# Fitting a nanobody to the helical surface of a bacterial repressor

The site on this repressor from Enterobacterales poses a mixed chemical problem. Its helices present aromatic rings and small aliphatic groups beside flexible lysines and exposed backbone. A binder must cover the nonpolar patches while supplying partners for the polar groups it screens from water.

Target sequence: MYKEDAIKFFGSKSKLAAAANVSRPSVTRWGKIIPKLRAMELAALTNGALQYEAGLYAAQDNGGTEEELNHENQSSD

Starting nanobody (VHH): QVQLVESGGGLVQAGGSLRLSCAASGFTFDDNNMHWYRQAPGKEREWVAAIEADSGATHYADSVKGRFTISRDNAKNTVYLQMNSLKPEDTAVYYCNVYLFSPRVGLEKYWGQGTQVTVSS

Predicted complex (target, then binder):
């Protein structure tokens, strides 16, 4: 799930952050690809309008690198 | 209060066309992206199309690309779905949708009552 596509879908970074239950600074810190867990949650929220594309995460060991993609889980602020 | 009211559904033969409308009220229509979803019998509700508020850019599910066109008329607070080359698999209840942000509640999604589209072979 590309971050830019999700921003366009919801209309802003603030709306994407609200949809993902994270802070707006957390969205800003994401790379081009939304972290796997949040991508799966957003795909469910949107009934597949935003697609969780396993191929974007398949190059990683076991389908994702939790250390790099889990930064939003450290921020409960 | 947010209201979304779909219309224009009906029975049509395969290869035919229909135009759906969704009249919106209770929010700033011009500032919000609008979406169409559909739900076929026994299936999950699925996304069909979106139109952006700012750019007017349109996006489509692969199953409808080249056949469906979403548009909006901000003066009438209305979003449209032009459906051409209809197939029996397009048979569903079609829903208008908006995602609204509230600082108090966060992100909320709203649905219309839906309009039935039935495509016979």
């Amino acid at each position: 799930m590309y971050k830019e596509d999700a921003i366009k879908f919801f209309g802003s970074k603030s709306k994407l952050a609200a949809a993902a239950n994270v802070s707006r600074p957390s969205v800003t810190r994401w790379g081009k690809i939304i972290p796997k867990l949040r991508a799966m949650e957003l795909a469910a929220l949107t009934n597949g309008a935003l697609q969780y594309e396993a191929g974007l995460y398949a190059a990683q060991d076991n389908g994702g690198t939790e250390e790099e993609l889990n930064h939003e889980n450290q921020s409960s602020d | 209060q947010v209201q979304l009211v779909e219309s224009g559904g009906g029975l049509v033969q395969a290869g035919g066309s229909l135009r759906l409308s969704c009249a919106a009220s209770g929010f700033t229509f011009d500032d919000n992206n609008m979406h169409w979803y559909r739900q076929a019998p026994g299936k999950e509700r699925e996304w069909v199309a979106a139109i952006e508020a700012d750019s007017g850019a349109t996006h489509y599910a692969d199953s409808v690309k080249g056949r469906f066109t979403i548009s909006r008329d901000n003066a009438k607070n209305t979003v449209y779905l032009q459906m051409n080359s209809l197939k029996p698999e397009d048979t569903a209840v079609y829903y208008c949708n908006v995602y609204l942000f509230s600082p108090r509640v966060g992100l909320e999604k709203y649905w219309g009552q839906g309009t039935q589209v039935t495509v016979s072979s």

Every structure and every effect on binding described here is computed by a predictive model, not measured. Residues are numbered sequentially along each chain, without an antibody numbering scheme.

At the start, the binder's CDR1 forms hydrogen bonds from Asn32 to target Lys15 and from Asn33 to the backbone of target Lys8 and Phe9, while His35 rests against that phenylalanine. In CDR3, Tyr99, Phe101, Leu107 and Lys109 lie against the target's helices. From the framework, Tyr37 meets target Thr46 and Asn47, and Trp47 meets target Phe9 and Ala49. Each round alters the reference, the best design so far, and is compared with it.

## Round 1: lysine 109 to serine

With serine at binder position 109, the design ranks lower. Lys109 lies along target Leu45 and hydrogen-bonds to its backbone. Serine is probably too short to do both, although the variant has no reliable pose to confirm this. The starting design remains the reference.

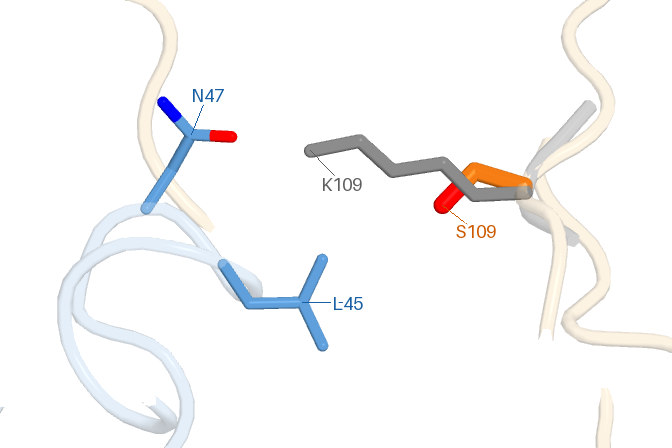
Lysine 109 to serine near target Leu45 and Asn47, with the old side chain gray, the new one orange and target residues blue. Here and below, any dashes link polar atoms that lie close in one sampled model; some don't hold up in repeat predictions, and the text doesn't count them.

## Round 2: leucine 107 to tyrosine

Tyrosine at 107 brings a large predicted loss. The leucine occupies a nonpolar patch formed by target Phe10, Ala18 and Ala19. The model cannot place the variant with confidence, but a long, rigid ring tipped with a hydroxyl may fit this patch poorly.

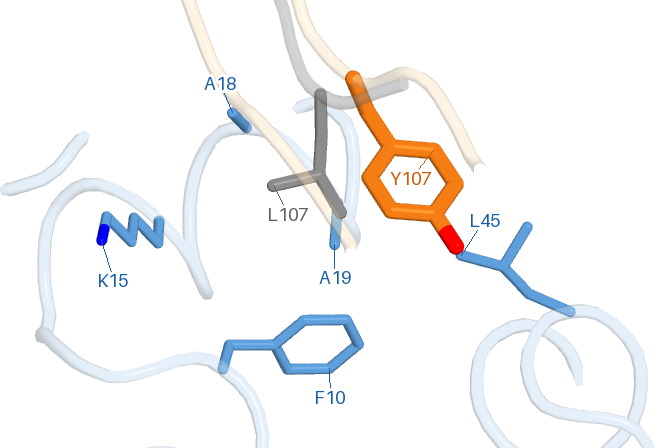
Leucine 107 to tyrosine among target Phe10, Ala18 and Ala19.

## Round 3: tyrosine 99 to phenylalanine, lysine 109 to tyrosine

These two swaps come out far behind in the prediction. Binder Tyr99, which sits against target Phe9 and Phe10, loses its hydroxyl, while a ring replaces the lysine that reaches the backbone of target Leu45. The resulting pose is uncertain, and the cost cannot be divided between the swaps.

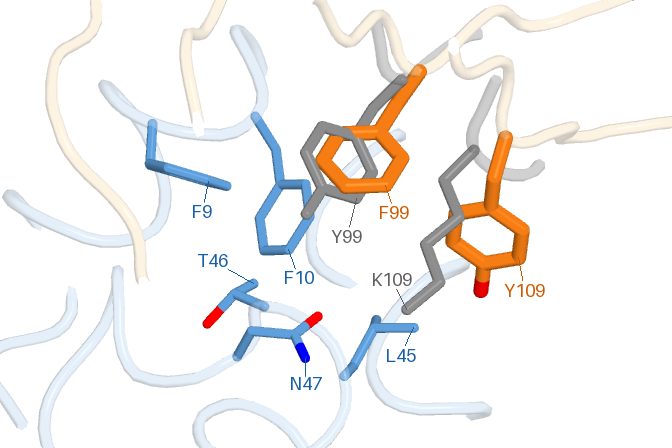
Tyrosine 99 to phenylalanine and lysine 109 to tyrosine, overlaid on the earlier pose near target Phe9, Phe10 and Leu45.

## Round 4: asparagine 33 to tyrosine

Tyrosine at 33 ranks far lower. Asn33 uses its compact amide to bond with the backbone of target Lys8 and Phe9. No dependable arrangement emerges for the variant; a bulky ring plausibly cannot reproduce such short, directional bonds.

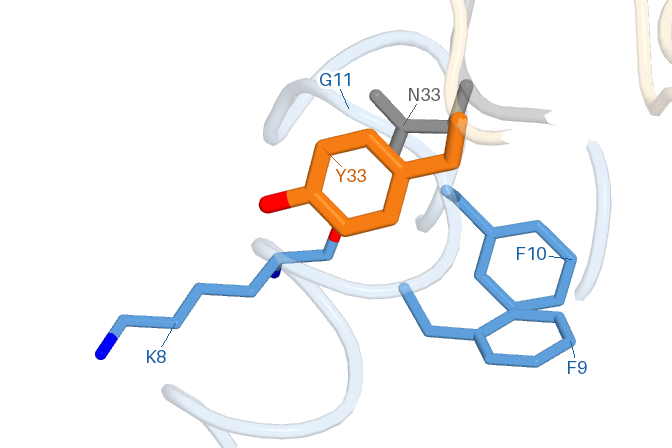
Asparagine 33 to tyrosine beside target Lys8, Phe9, Phe10 and Gly11.

## Round 5: leucine 107 to phenylalanine, lysine 109 to leucine

This variant is expected to be a much weaker binder. Both new side chains are hydrophobic, but phenylalanine may crowd the patch at target Ala18 and Ala19, and leucine has no amine to offer the backbone of target Leu45. With the complex poorly defined, either or both could be responsible.

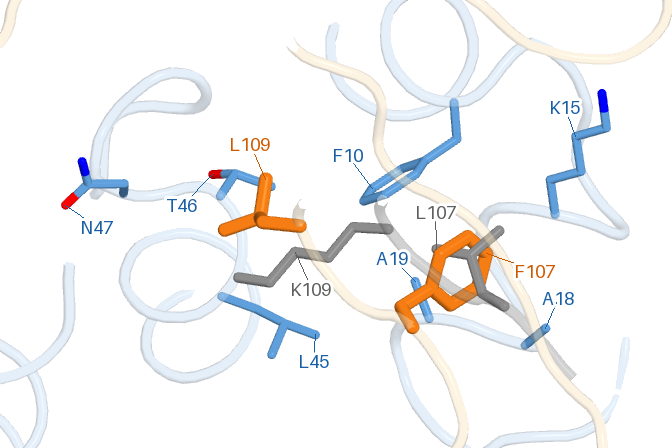
Leucine 107 to phenylalanine and lysine 109 to leucine near target Phe10, Ala18, Ala19 and Leu45.

## Round 6: asparagine 32 to isoleucine, asparagine 33 to aspartate

Replacing both asparagines gives a large predicted loss. Isoleucine's side chain cannot keep the hydrogen bond to target Lys15. Aspartate preserves asparagine's shape but lacks its donor, so it would be a poor partner for the backbone carbonyls of target Lys8 and Phe9. Both explanations are tentative, since the swaps come together and leave the pose in doubt.

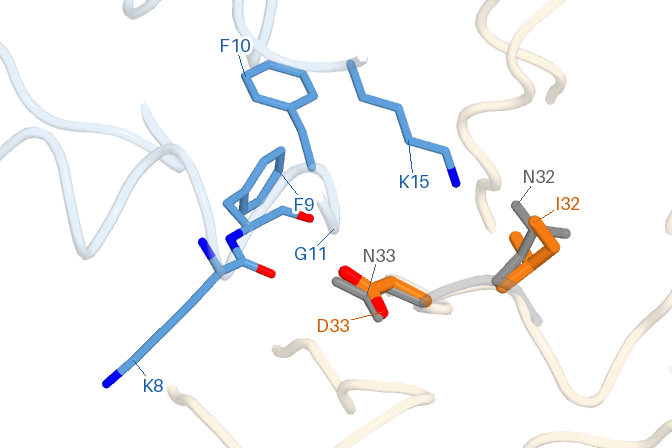
Asparagine 32 to isoleucine and asparagine 33 to aspartate, overlaid on the earlier pose near target Lys8, Phe9 and Lys15.

## Round 7: histidine 35 to tyrosine, aspartate 54 to glutamate

These two swaps come out ahead in the prediction. Like histidine, binder Tyr35 rests on target Phe9, but it also hydrogen-bonds to that residue's backbone. Position 54, in CDR2, makes no steady contact with either side chain. The reach of the tyrosine hydroxyl is the likelier explanation, though this round does not isolate it. Both swaps enter the new reference.

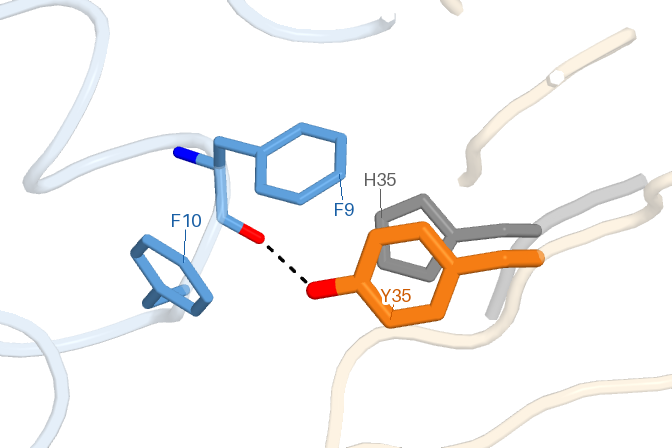
Histidine 35 to tyrosine beside target Phe9 and Phe10.

## Round 8: tyrosine 99 to glutamate

Glutamate at 99 ranks far below the new reference. There, binder Tyr99 covers target Phe9 and Phe10 and also makes a backbone hydrogen bond to target Lys15. The variant's placement is unreliable, but trading a ring for a carboxylate probably sacrifices packing and puts a charge against nonpolar surface.

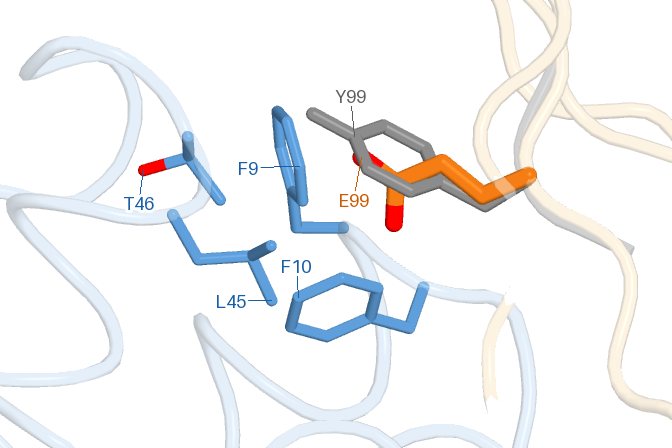
Tyrosine 99 to glutamate, overlaid on the earlier pose near target Phe9, Phe10, Leu45 and Thr46.

## Round 9: tyrosine 35 to serine, glycine 106 to arginine

Serine at 35 with arginine at 106 produces a predicted loss. Ser35 only grazes target Phe9 and loses the backbone bond, suggesting that a hydroxyl helps only if it can reach. Binder position 106 trades a faint contact with target Ala18 for one with Asn21, and losing glycine's flexibility may also matter.

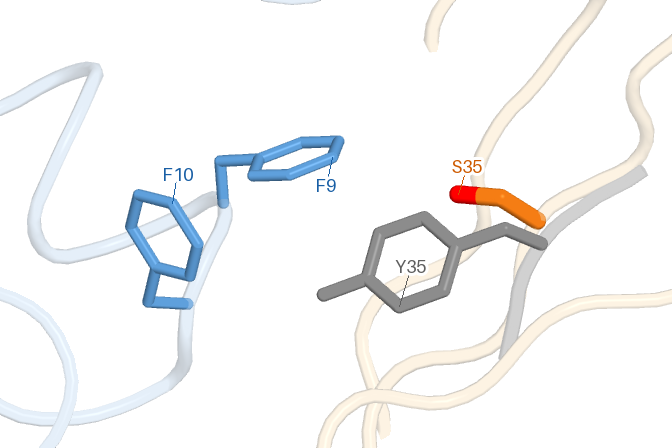
Tyrosine 35 to serine beside target Phe9 and Phe10.

## Round 10: glutamate 52 to tyrosine

Tyrosine at 52 leaves the ranking about level. The glutamate, in CDR2, hardly reaches target Lys8, whereas the ring lies against both Lys8 and Phe9. The contacts do not explain why this added packing earns nothing, and the reference keeps Glu52.

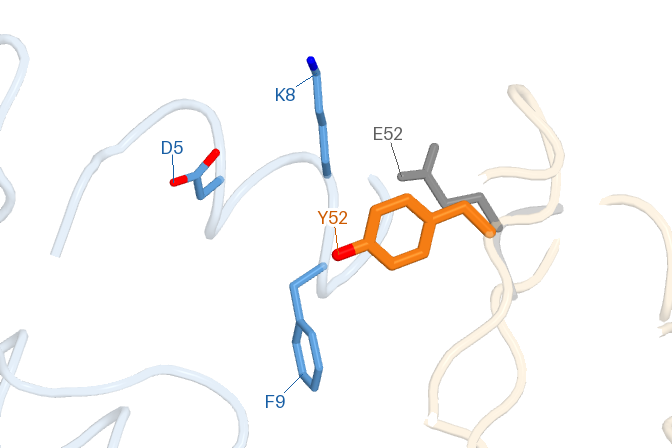
Glutamate 52 to tyrosine near target Asp5, Lys8 and Phe9.

## Round 11: tyrosine 35 to histidine, lysine 109 to serine

Histidine at 35 with serine at 109 falls far behind in the prediction. The swaps remove the side chains that bond to the target backbone at Phe9 and Leu45, and no convincing pose remains. The drop exceeds that for Ser109 alone in round 1, consistent with both positions contributing.

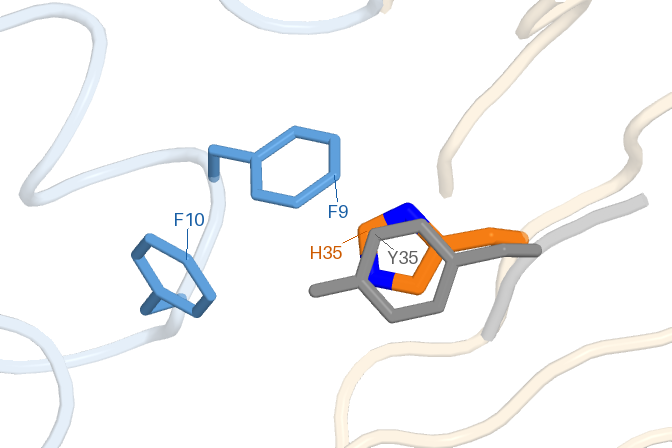
Tyrosine 35 to histidine beside target Phe9 and Phe10.

## Round 12: phenylalanine 101 to tryptophan, leucine 107 to alanine

The predicted loss from this pair is large. In the reference, Leu107 spans target Phe10, Lys15, Ala18 and Ala19, but alanine reaches only Ala19. Binder Trp101, despite its size, keeps phenylalanine's contact with target Ala18 and loses the one with Lys15. Thinner packing at either position could account for the result.

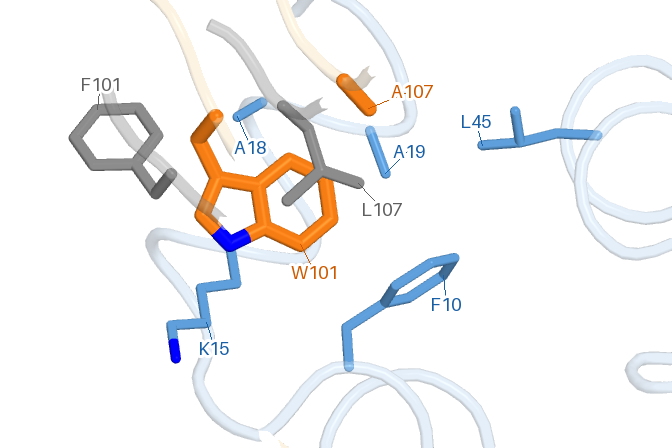
Phenylalanine 101 to tryptophan and leucine 107 to alanine near target Phe10, Lys15, Ala18 and Ala19.

## Round 13: tyrosine 35 to tryptophan, leucine 107 to proline

With tryptophan at 35 and proline at 107, a much weaker binder is expected. Tryptophan lacks the hydroxyl that reaches the backbone of target Phe9, while proline removes leucine's branched tip and may bend CDR3. The model settles on no clear complex, so the causes stay unresolved.

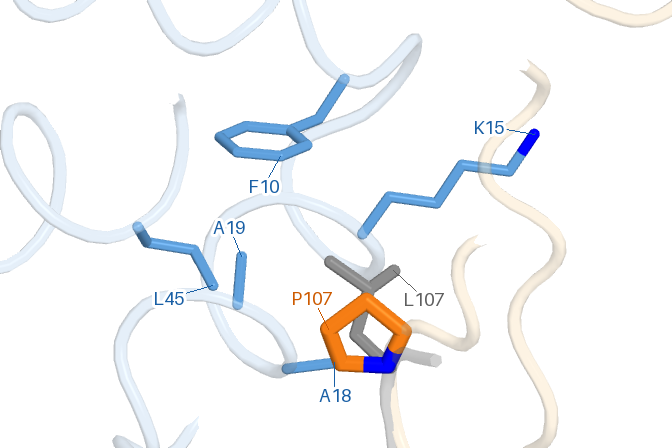
Leucine 107 to proline near target Phe10, Lys15, Ala18 and Ala19.

## Round 14: valine 105 to glutamate

Glutamate at 105 ranks about the same. Neither side chain has a lasting contact with the target, which probably explains why this CDR3 position tolerates a charge. The swap is not carried forward.

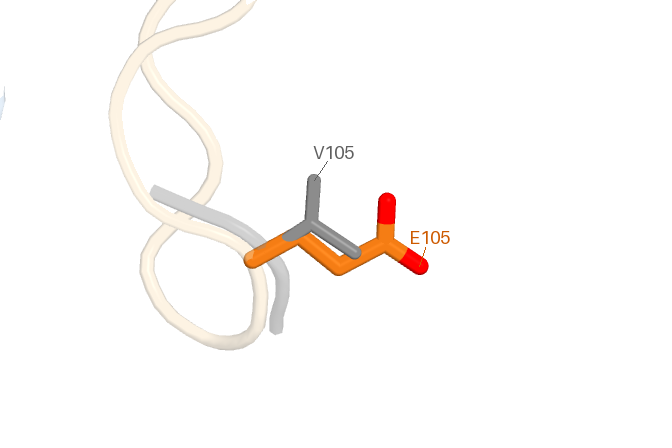
Valine 105 to glutamate, with no target residue close enough to draw.

## Round 15: tyrosine 35 to histidine, valine 105 to isoleucine

This combination ranks lower. Binder His35 still rests on target Phe9 but lacks the backbone bond, and Ile105, like valine, makes no steady contact. Because Glu54 is still present and position 105 appears tolerant, the result supports Tyr35 as the likely source of the gain in round 7.

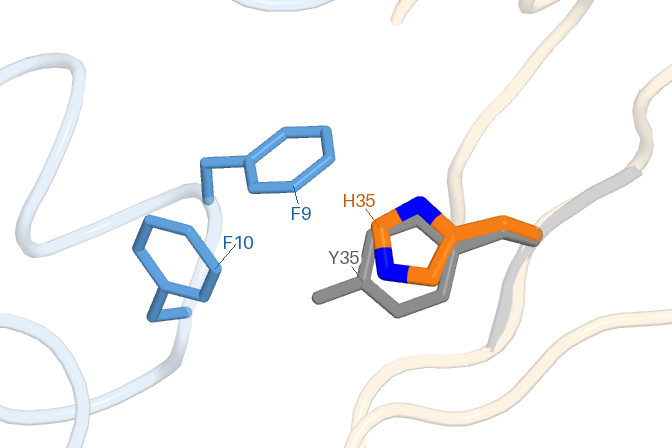
Tyrosine 35 to histidine, shown with target Phe9 and Phe10.

## Round 16: phenylalanine 101 to leucine

Leucine at 101 yields a predicted gain and joins the reference. Phenylalanine lies against target Lys15 and Ala18, whereas leucine shifts along the helix to Ser14 and Lys15. As the only swap, it earns the credit. A smaller, branched side chain may follow this surface more closely, though the contacts alone do not establish why.

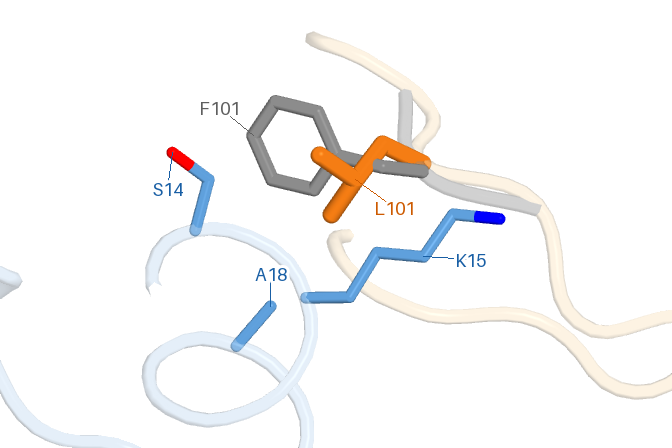
Phenylalanine 101 to leucine beside target Ser14, Lys15 and Ala18.

## Round 17: tyrosine 99 to tryptophan

Tryptophan at 99 roughly ties with the reference in the prediction. Its packing moves from target Phe9 and Phe10 to Phe10 and Leu45, and the backbone bond to target Lys15 persists. Elsewhere, binder Glu52 settles against target Lys8, while binder Tyr37 loses its packing against target Thr46. These changes appear to cancel, and Tyr99 stays.

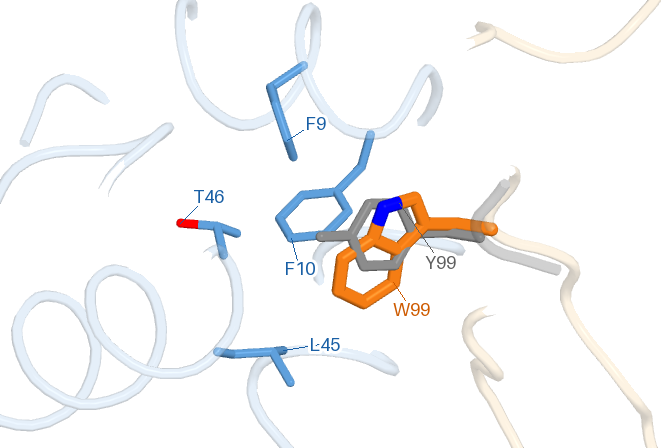
Tyrosine 99 to tryptophan near target Phe9, Phe10, Leu45 and Thr46.

## The resulting design and what the target wants

The best design carries histidine 35 to tyrosine, aspartate 54 to glutamate and phenylalanine 101 to leucine. It ranks far higher than the start, and its interface is predicted with moderate confidence.

Final sequence: QVQLVESGGGLVQAGGSLRLSCAASGFTFDDNNMYWYRQAPGKEREWVAAIEAESGATHYADSVKGRFTISRDNAKNTVYLQMNSLKPEDTAVYYCNVYLLSPRVGLEKYWGQGTQVTVSS

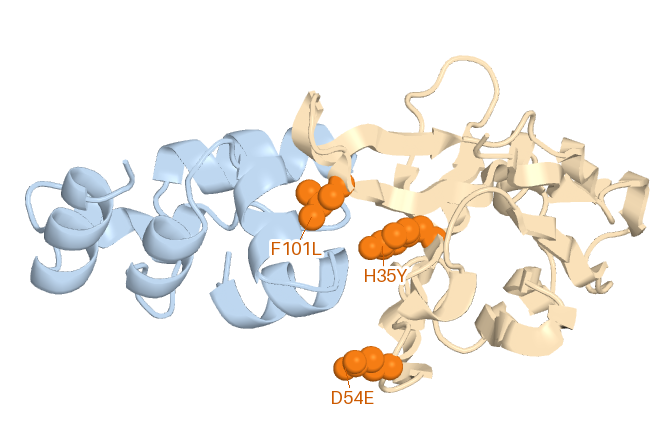
The whole final complex, with the target pale blue, the binder pale orange and the side chains that differ from the start as orange spheres.

The predictions favor binder side chains that reach the target's backbone: Asn33 at Lys8 and Phe9, Tyr35 at Phe9, and Lys109 at Leu45. The last two combine packing with a hydrogen bond. Binder Asn32 adds a bond to target Lys15. Framework Tyr37, Arg45 and Trp47 engage the region from target Thr46 to Ala49, though no swap tests them.

For the nonpolar surface, the predictions favor an aromatic ring at binder position 99, where tyrosine and tryptophan rank alike, and leucines at 101 and 107. Fit seems to count for more than bulk: every variant that replaces Leu107 ranks far lower, although only tyrosine is tested alone. Positions 52 and 105 accept the single swaps tried without benefit. The changes to avoid, on these predictions, are a bulky ring at 33 or 107, a negative charge at 99, and side chains at 35 or 109 too short to reach the target's backbone.